# Side-chain requirements of a minibinder against a Caenorhabditis auriculariae BTB domain-containing protein

The target is a BTB domain-containing protein from Caenorhabditis auriculariae.

Target sequence: MVFDCTVTLNVGGQLFYTRRSTLANRGENELYKIYSGQTMAESNGTYFIDRDPTLFRYILNYLRDGRVIFPDDPLIMAQLFQEAKALGLEELAEKISLSSKNATGYHDFKF

Starting minibinder: SNYTKAEKRKMAIQTPRNIKALKSLIKELKELEARNQSKADIREIAQLKVDIPIVIGFIKYMKERL

Folding the sequences together gives this model.
Amino acid sequence: MVFDCTVTLNVGGQLFYTRRSTLANRGENELYKIYSGQTMAESNGTYFIDRDPTLFRYILNYLRDGRVIFPDDPLIMAQLFQEAKALGLEELAEKISLSSKNATGYHDFKF
Amino acid sequence: SNYTKAEKRKMAIQTPRNIKALKSLIKELKELEARNQSKADIREIAQLKVDIPIVIGFIKYMKERL
């Protein structure tokens, strides 16, 4: 029997919590390296990601659900695109570049 | 990779919006750098210097595929 534990991510000083299996959901990327054991935990058991945490919740939602929702703001789009590229999330990066806002003014897409 | 006509149209819509955003960021940076800077101004200048290359990179990515 295999248990799916909770993982603590330290993203530029902000803590995020997720299921270990979440890190494996979207193929090879920097989060997958934590899942696969390629990235070592810090001494306190957390995993450090040397990125700005501001938009990281969007990355986790992508990994969790394959669905991304964000406001129609050119700067946010560019910043999220860069975070996706930096983390090796190529499908997400591409989809952001191809995204159009919905009727409520948000970008809301699934994979 | 090759994009469909519809996909290229979506990038063509985003590209001018990001160029407009880039011009606004550059204008704000120039205005802040030209005045006596508060501590808040210094922090904003630093953030603009991070954001401007990010927006440039996104514009370049899209233009290369149009």
């Amino acid at each position: 029997m295999v248990f799916d534990c909770t993982v603590t991510l330290n993203v530029g000083g902000q803590l995020f919590y997720t299921r270990r299996s979440t890190l494996a959901n979207r193929g090879e990327n920097e989060l997958y390296k934590i899942y696969s054991g390629q990235t070592m935990a810090e001494s306190n058991g957390t995993y450090f990601i040397d990125r700005d945490p501001t938009l990281f919740r969007y990355i986790l939602n992508y990994l969790r659900d394959g669905r991304v929702i964000f406001p129609d703001d050119p700067l946010i789009m560019a910043q999220l695109f860069q975070e996706a590229k930096a983390l090796g999330l190529e499908e997400l990066a591409e989809k952001i570049s191809l995204s159009s806002k919905n009727a409520t003014g948000y970008h809301d897409f699934k994979f | 990779s090759n994009y469909t006509k519809a996909e290229k149209r979506k990038m063509a819509i985003q590209t001018p919006r990001n160029i407009k955003a880039l011009k606004s960021l550059i204008k704000e940076l120039k205005e802040l750098e030209a005045r006596n800077q508060s501590k808040a101004d210094i922090r904003e200048i630093a953030q603009l210097k991070v954001d401007i290359p990010i927006v440039i990179g996104f514009i370049k990515y899209m233009k290369e595929r149009l």

All structures and binding changes described here are computational predictions, not measurements.

## The binder's helices and N-terminal loop

The first mutant combines N18→A in binder helix 1 with F58→I in helix 2, and predicted binding is sharply reduced. No reliable pose emerges. N18 only grazes the target, whereas F58 lies against target M77, A78, F81 and S97, a largely nonpolar patch that branched isoleucine may cover poorly.

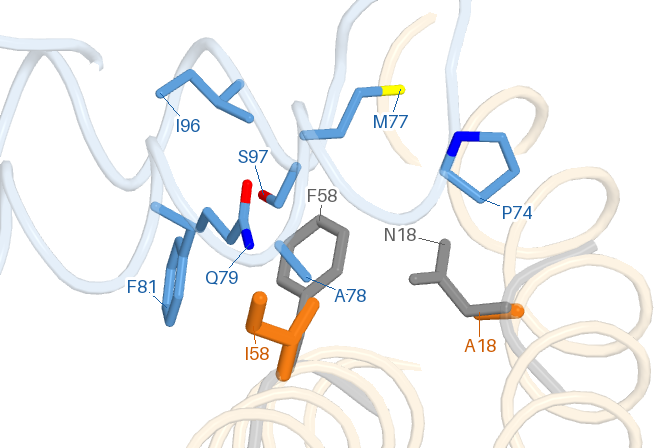
F58→I and N18→A on the earlier pose near target P74, M77 and F81, with old side chains gray, new ones orange and target residues blue. The close-ups each come from a single predicted structure, whose polar contacts are dashed; the description keeps to bonds found in a majority of the models.

With Y3→L and D51→Y, the modelled interaction becomes much weaker, and the binder cannot be placed with confidence. Y3, in the N-terminal loop, hydrogen-bonds to target E94, and D51, in helix 2, to target Q79. Leucine lacks the hydroxyl, and tyrosine may be too bulky beside target L75.

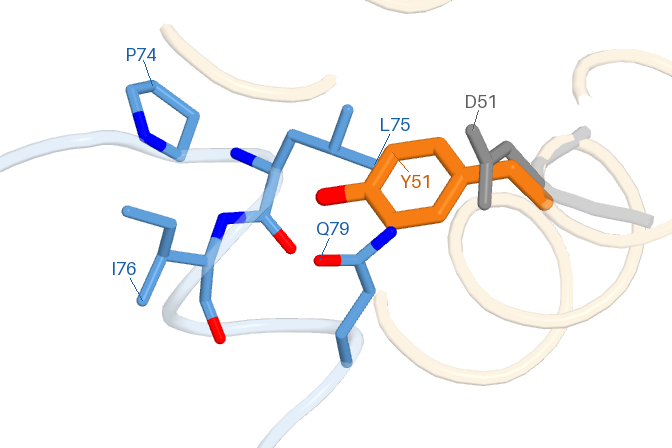
D51→Y overlaid on the earlier pose, near target L75 and Q79.

Together, A6→E, Q14→L and M62→L improve predicted binding, and this mutant becomes the baseline. In helix 1, L14 gives up glutamine's hydrogen bond to the target S99 backbone but keeps target M77 and adds S97. Nonpolar packing is a plausible cause, since E6 has no steady contact and L62 only brushes target S97, but no substitution is tested alone.

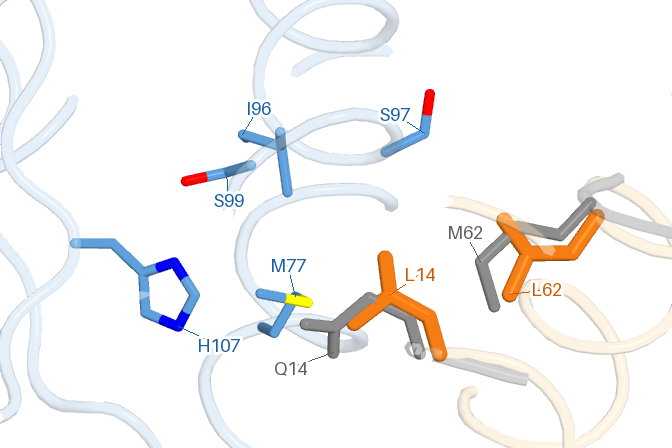
Q14→L and M62→L beside target M77, S97 and S99.

Y3→F, R17→L and Y61→L are expected to reduce affinity greatly. The pose becomes uncertain. The substitutions remove the hydroxyl that bonds to target E94, the helix 1 charge that pairs with target D72, and the helix 2 ring resting on target F81 and S97.

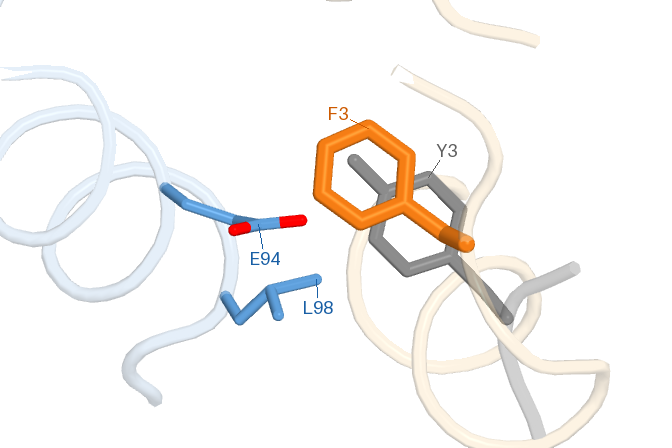
Y3→F beside target E94 and L98.

## Around target P74, L75 and Q79

Predicted affinity is lower with D51→N and I54→T in helix 2. N51 keeps aspartate's contacts, and T54 still meets target A78, Q79 and Q82, even adding a hydrogen bond to Q82. Elsewhere, binder M11 and L62 gain target S97, but R17 loses target P74 and F58 loses target M77. The smaller, polar threonine may seat the helix less well.

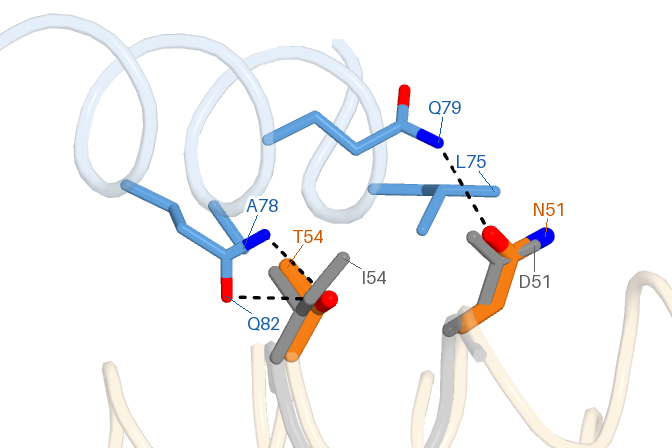
I54→T and D51→N with target L75, A78, Q79 and Q82.

The helix 1 pair P16→A and N18→L strengthens the modelled interaction and is carried into the baseline. L18 packs against the nonpolar ring of target P74, which asparagine hardly reached. A16 has no steady contact, but replacing proline may regularize the helix, so either substitution could contribute. Binder F58 gains target I96, and L62 takes up target S97 as Y61 releases it.

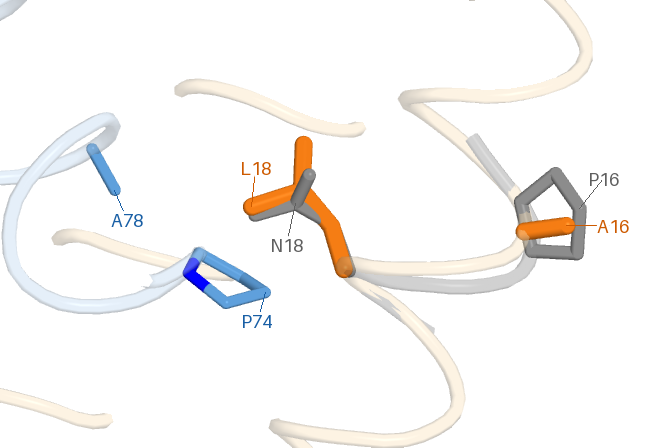
N18→L and P16→A with target P74 and A78.

Reverting through L14→Q and L18→N lowers predicted affinity steeply. Without the leucines that cover target M77, S97 and P74, no dependable pose is found. The starting design does dock with these polar residues, so the leucines' importance apparently depends on the surrounding sequence.

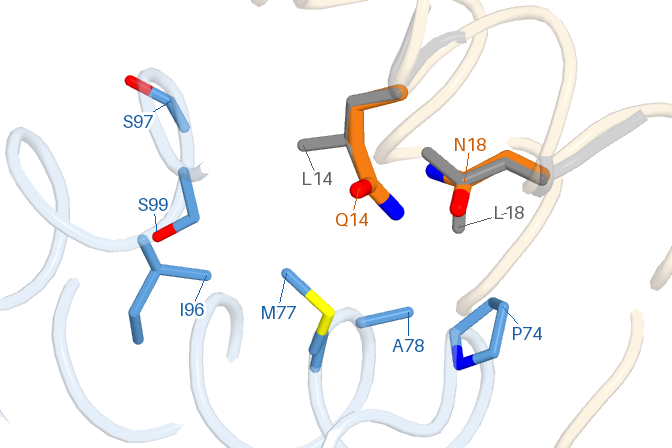
L14→Q and L18→N superposed on the earlier pose, near target P74, M77 and S97.

E7→L, R17→F and L25→R, all in helix 1, strongly reduce predicted binding. L7 still meets target L98. F17 retains target P74 but loses arginine's salt bridge and backbone hydrogen bond to target D72, along with target K101. Charged R25 scarcely reaches target L75, where leucine packed. Binder L14 also loses target M77, and D51 its bond to target Q79.

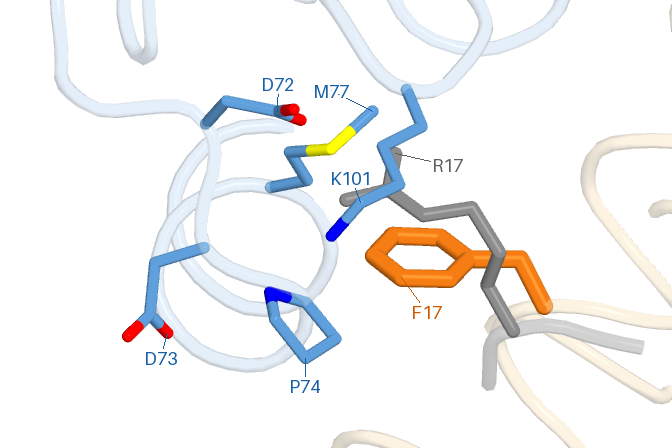
R17→F near target D72, P74 and K101.

## Binder F58 and the neighbouring helix 1

The modelled interaction weakens with M11→W and F58→L. W11, in helix 1, keeps target L98 and adds a hydrogen bond to target S97. The smaller L58 holds target A78 and F81 but loses M77, I96 and S97. Binder Y3 and L25 also lose their packing, and this mutant cannot show which substitution is responsible.

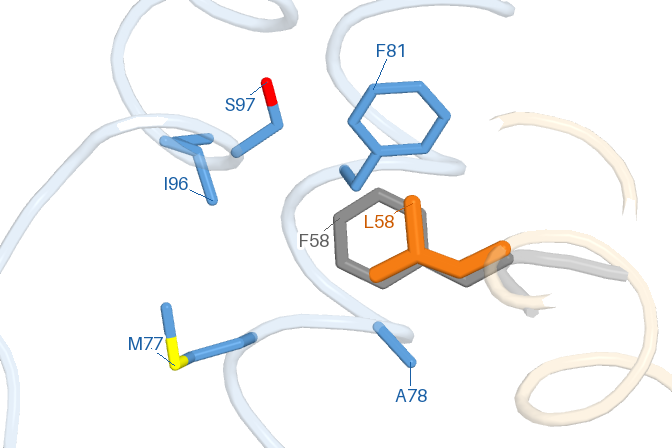
F58→L with target M77, A78, F81, I96 and S97.

A21→F in helix 1 and Q47→M in helix 2 give a far lower predicted affinity. The binder adopts another pose: position 21 moves from target P74 to Q82 and K85, and position 47 from the edge of target Q79 to E90. There may be no room for a ring where alanine sat.

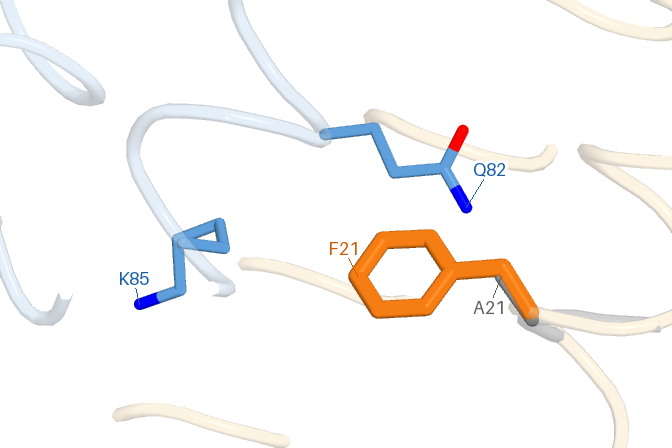
A21→F near target Q82 and K85, with the old binder laid onto the new pose.

Combining K10→M, R17→N and F58→S is expected to reduce affinity severely. No convincing complex forms. Methionine could plausibly replace lysine's packing against target L98, but asparagine cannot form the salt bridge to target D72, and serine offers little to the patch around target F81.

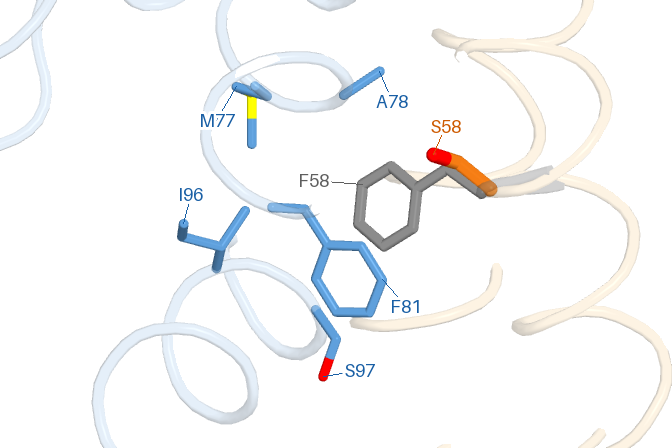
F58→S placed on the earlier pose, near target M77, A78 and F81.

With L14→V, L18→F and F58→Y, predicted binding falls markedly. V14 shifts from target M77 and S97 to S99 and S100, while F18 reaches target M77 as well as P74. Y58 loses target M77 and hydrogen-bonds to the target I96 backbone. Although the chemistry changes little, the new shapes seem to fit less well.

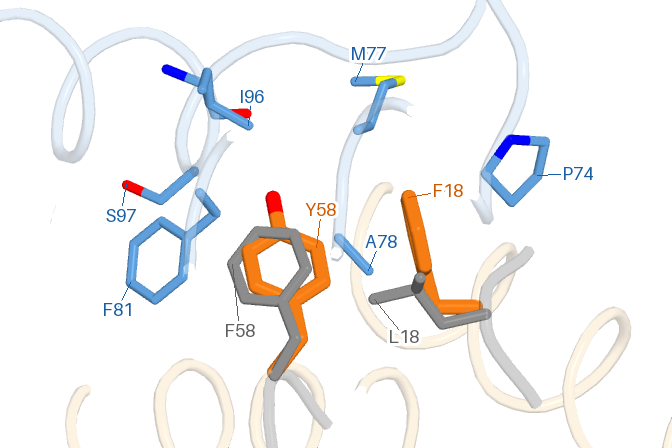
F58→Y and L18→F with target P74, M77, F81 and I96.

## The flanks at target D72, S97 and L98

K10→L and L18→R make the modelled interaction much weaker. The binder's position is left unresolved. Leucine shortens the chain that reaches target L98, and arginine brings a charge to the nonpolar contact with target P74, which seems the poorer match.

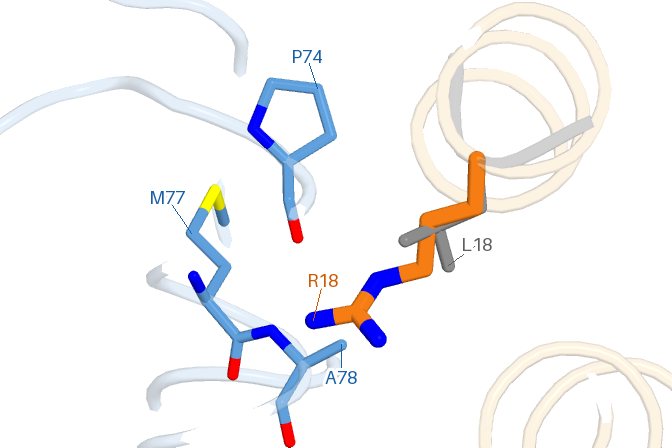
L18→R on the earlier pose, beside target P74, M77 and A78.

Predicted affinity drops heavily with M11→Q, L25→M and L62→P. No trustworthy pose results. The original residues pack against target L98, L75 and S97, respectively. Glutamine makes the first contact more polar, methionine is a mild change, and proline may distort the end of helix 2.

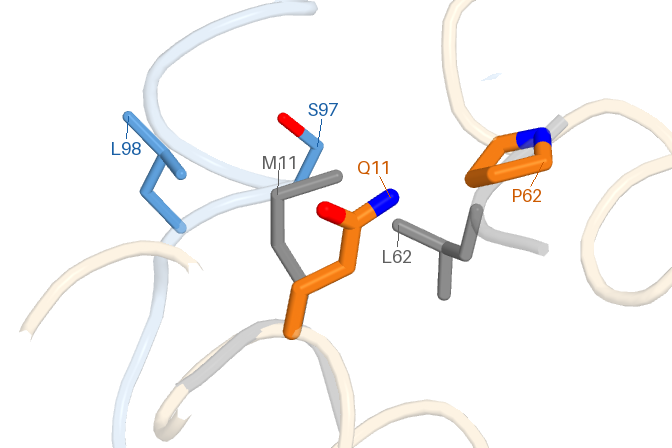
M11→Q and L62→P overlaid on the earlier pose, near target S97 and L98.

For R17→D, I54→T and L62→N, predicted binding is greatly reduced. The binder docks differently, with D17 grazing target Q82, T54 against target F81 and S97, and N62 leaving target S97 for the edge of L75. Repulsion between D17 and target D72 could disfavor the original arrangement.

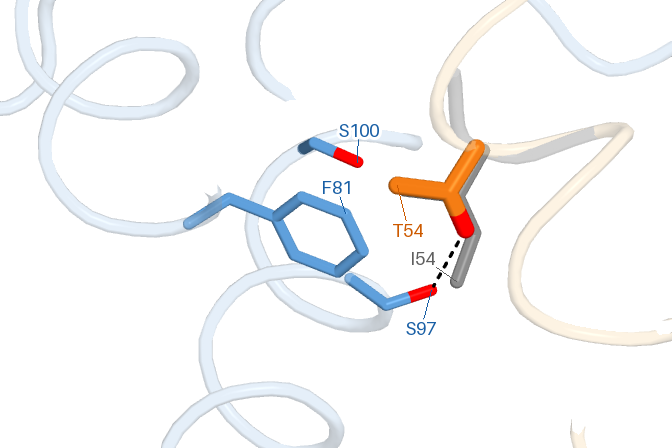
I54→T near target F81, S97 and S100, with the old binder laid onto the new pose.

R17→W with Y61→R is expected to reduce affinity by a wide margin. The docking becomes unreliable. Tryptophan cannot pair with the charge of target D72, and R61 replaces a ring on target F81 with a positive charge near target K85.

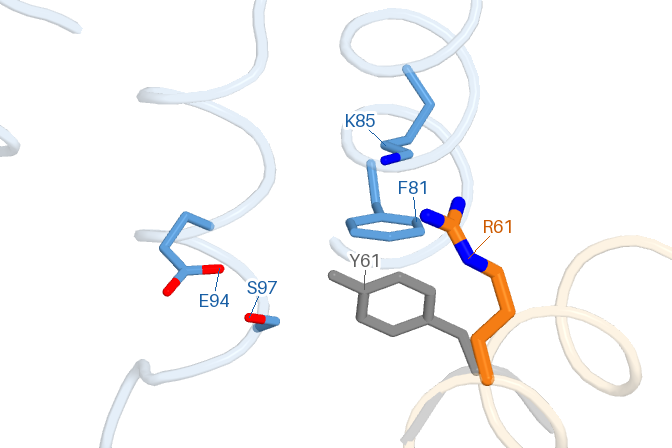
Y61→R superposed on the earlier pose, near target F81, K85 and E94.

D51→N with F58→L leaves predicted binding essentially unchanged, and the baseline stays. N51 preserves the contacts with target L75 and Q79. L58 again holds only target A78 and F81, while binder Y61 regains target S97 and L25 loses target L75. This tolerance suggests that I54→T and M11→W drove the earlier losses in which these substitutions took part, though the backgrounds differ.

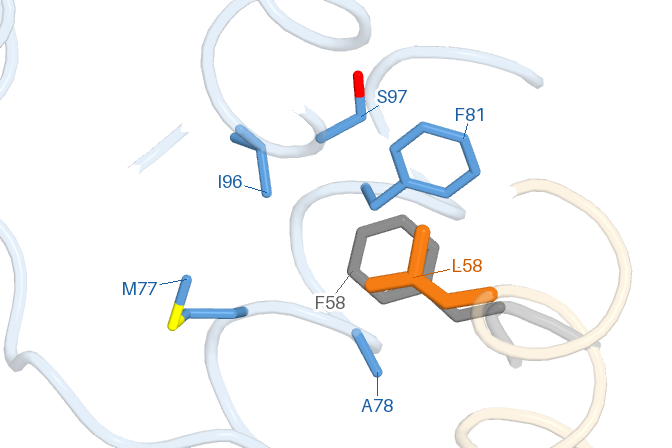
F58→L beside target M77, A78, F81 and I96.

E7→R and A21→V leave predicted affinity about level, and neither is retained. R7 keeps target L98 and gains a salt bridge to target E94, while V21 still packs against target P74. Binder Y3 loses target L98, which may offset the new charge pair.

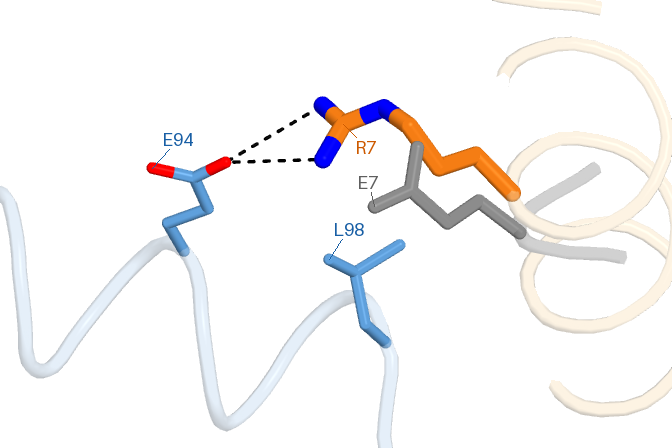
E7→R with target E94 and L98.

## What the target asks of a binder

The best design carries A6→E, Q14→L, P16→A, N18→L and M62→L. Its interface is confidently modelled, and its predicted binding is far stronger than that of the starting design.

Final sequence: SNYTKEEKRKMAILTARLIKALKSLIKELKELEARNQSKADIREIAQLKVDIPIVIGFIKYLKERL

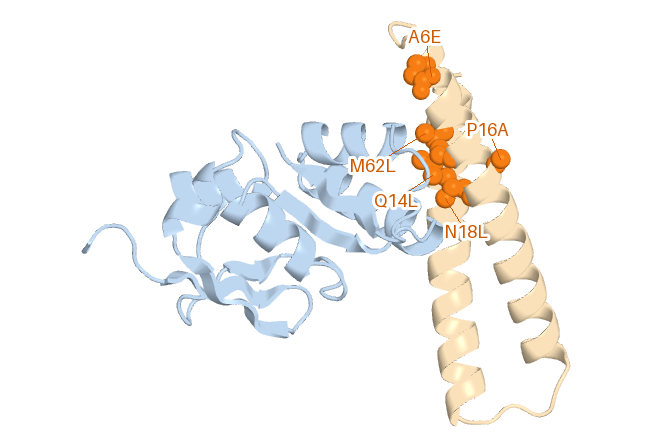
The final complex, with the target pale blue, the binder pale orange and side chains that differ from the start as orange spheres.

The predictions favor a nonpolar core edged by polar contacts, although every preference is inferred from combined substitutions. On binder helix 1, they favor leucines at 14 and 18 against target M77 and P74, a small residue at 21, and L25 against target L75. Arginine at 17 pairs with target D72, and every mutant that replaces it has much lower predicted affinity. Binder Y3, K10 and M11 cover target L98, alongside position 7, which accepts either charge.

On helix 2, the predictions favor aspartate or asparagine at 51 to bond with target Q79, and isoleucine at 54 against target A78. Position 58 suits phenylalanine, or leucine in at least one context, and joins Y61 on target F81, with L62 against target S97.

They disfavor large rings at 11, 21 and 51, polar or charged residues in the core, and proline within the helices. An added hydrogen bond or salt bridge is not in itself enough to improve predicted binding.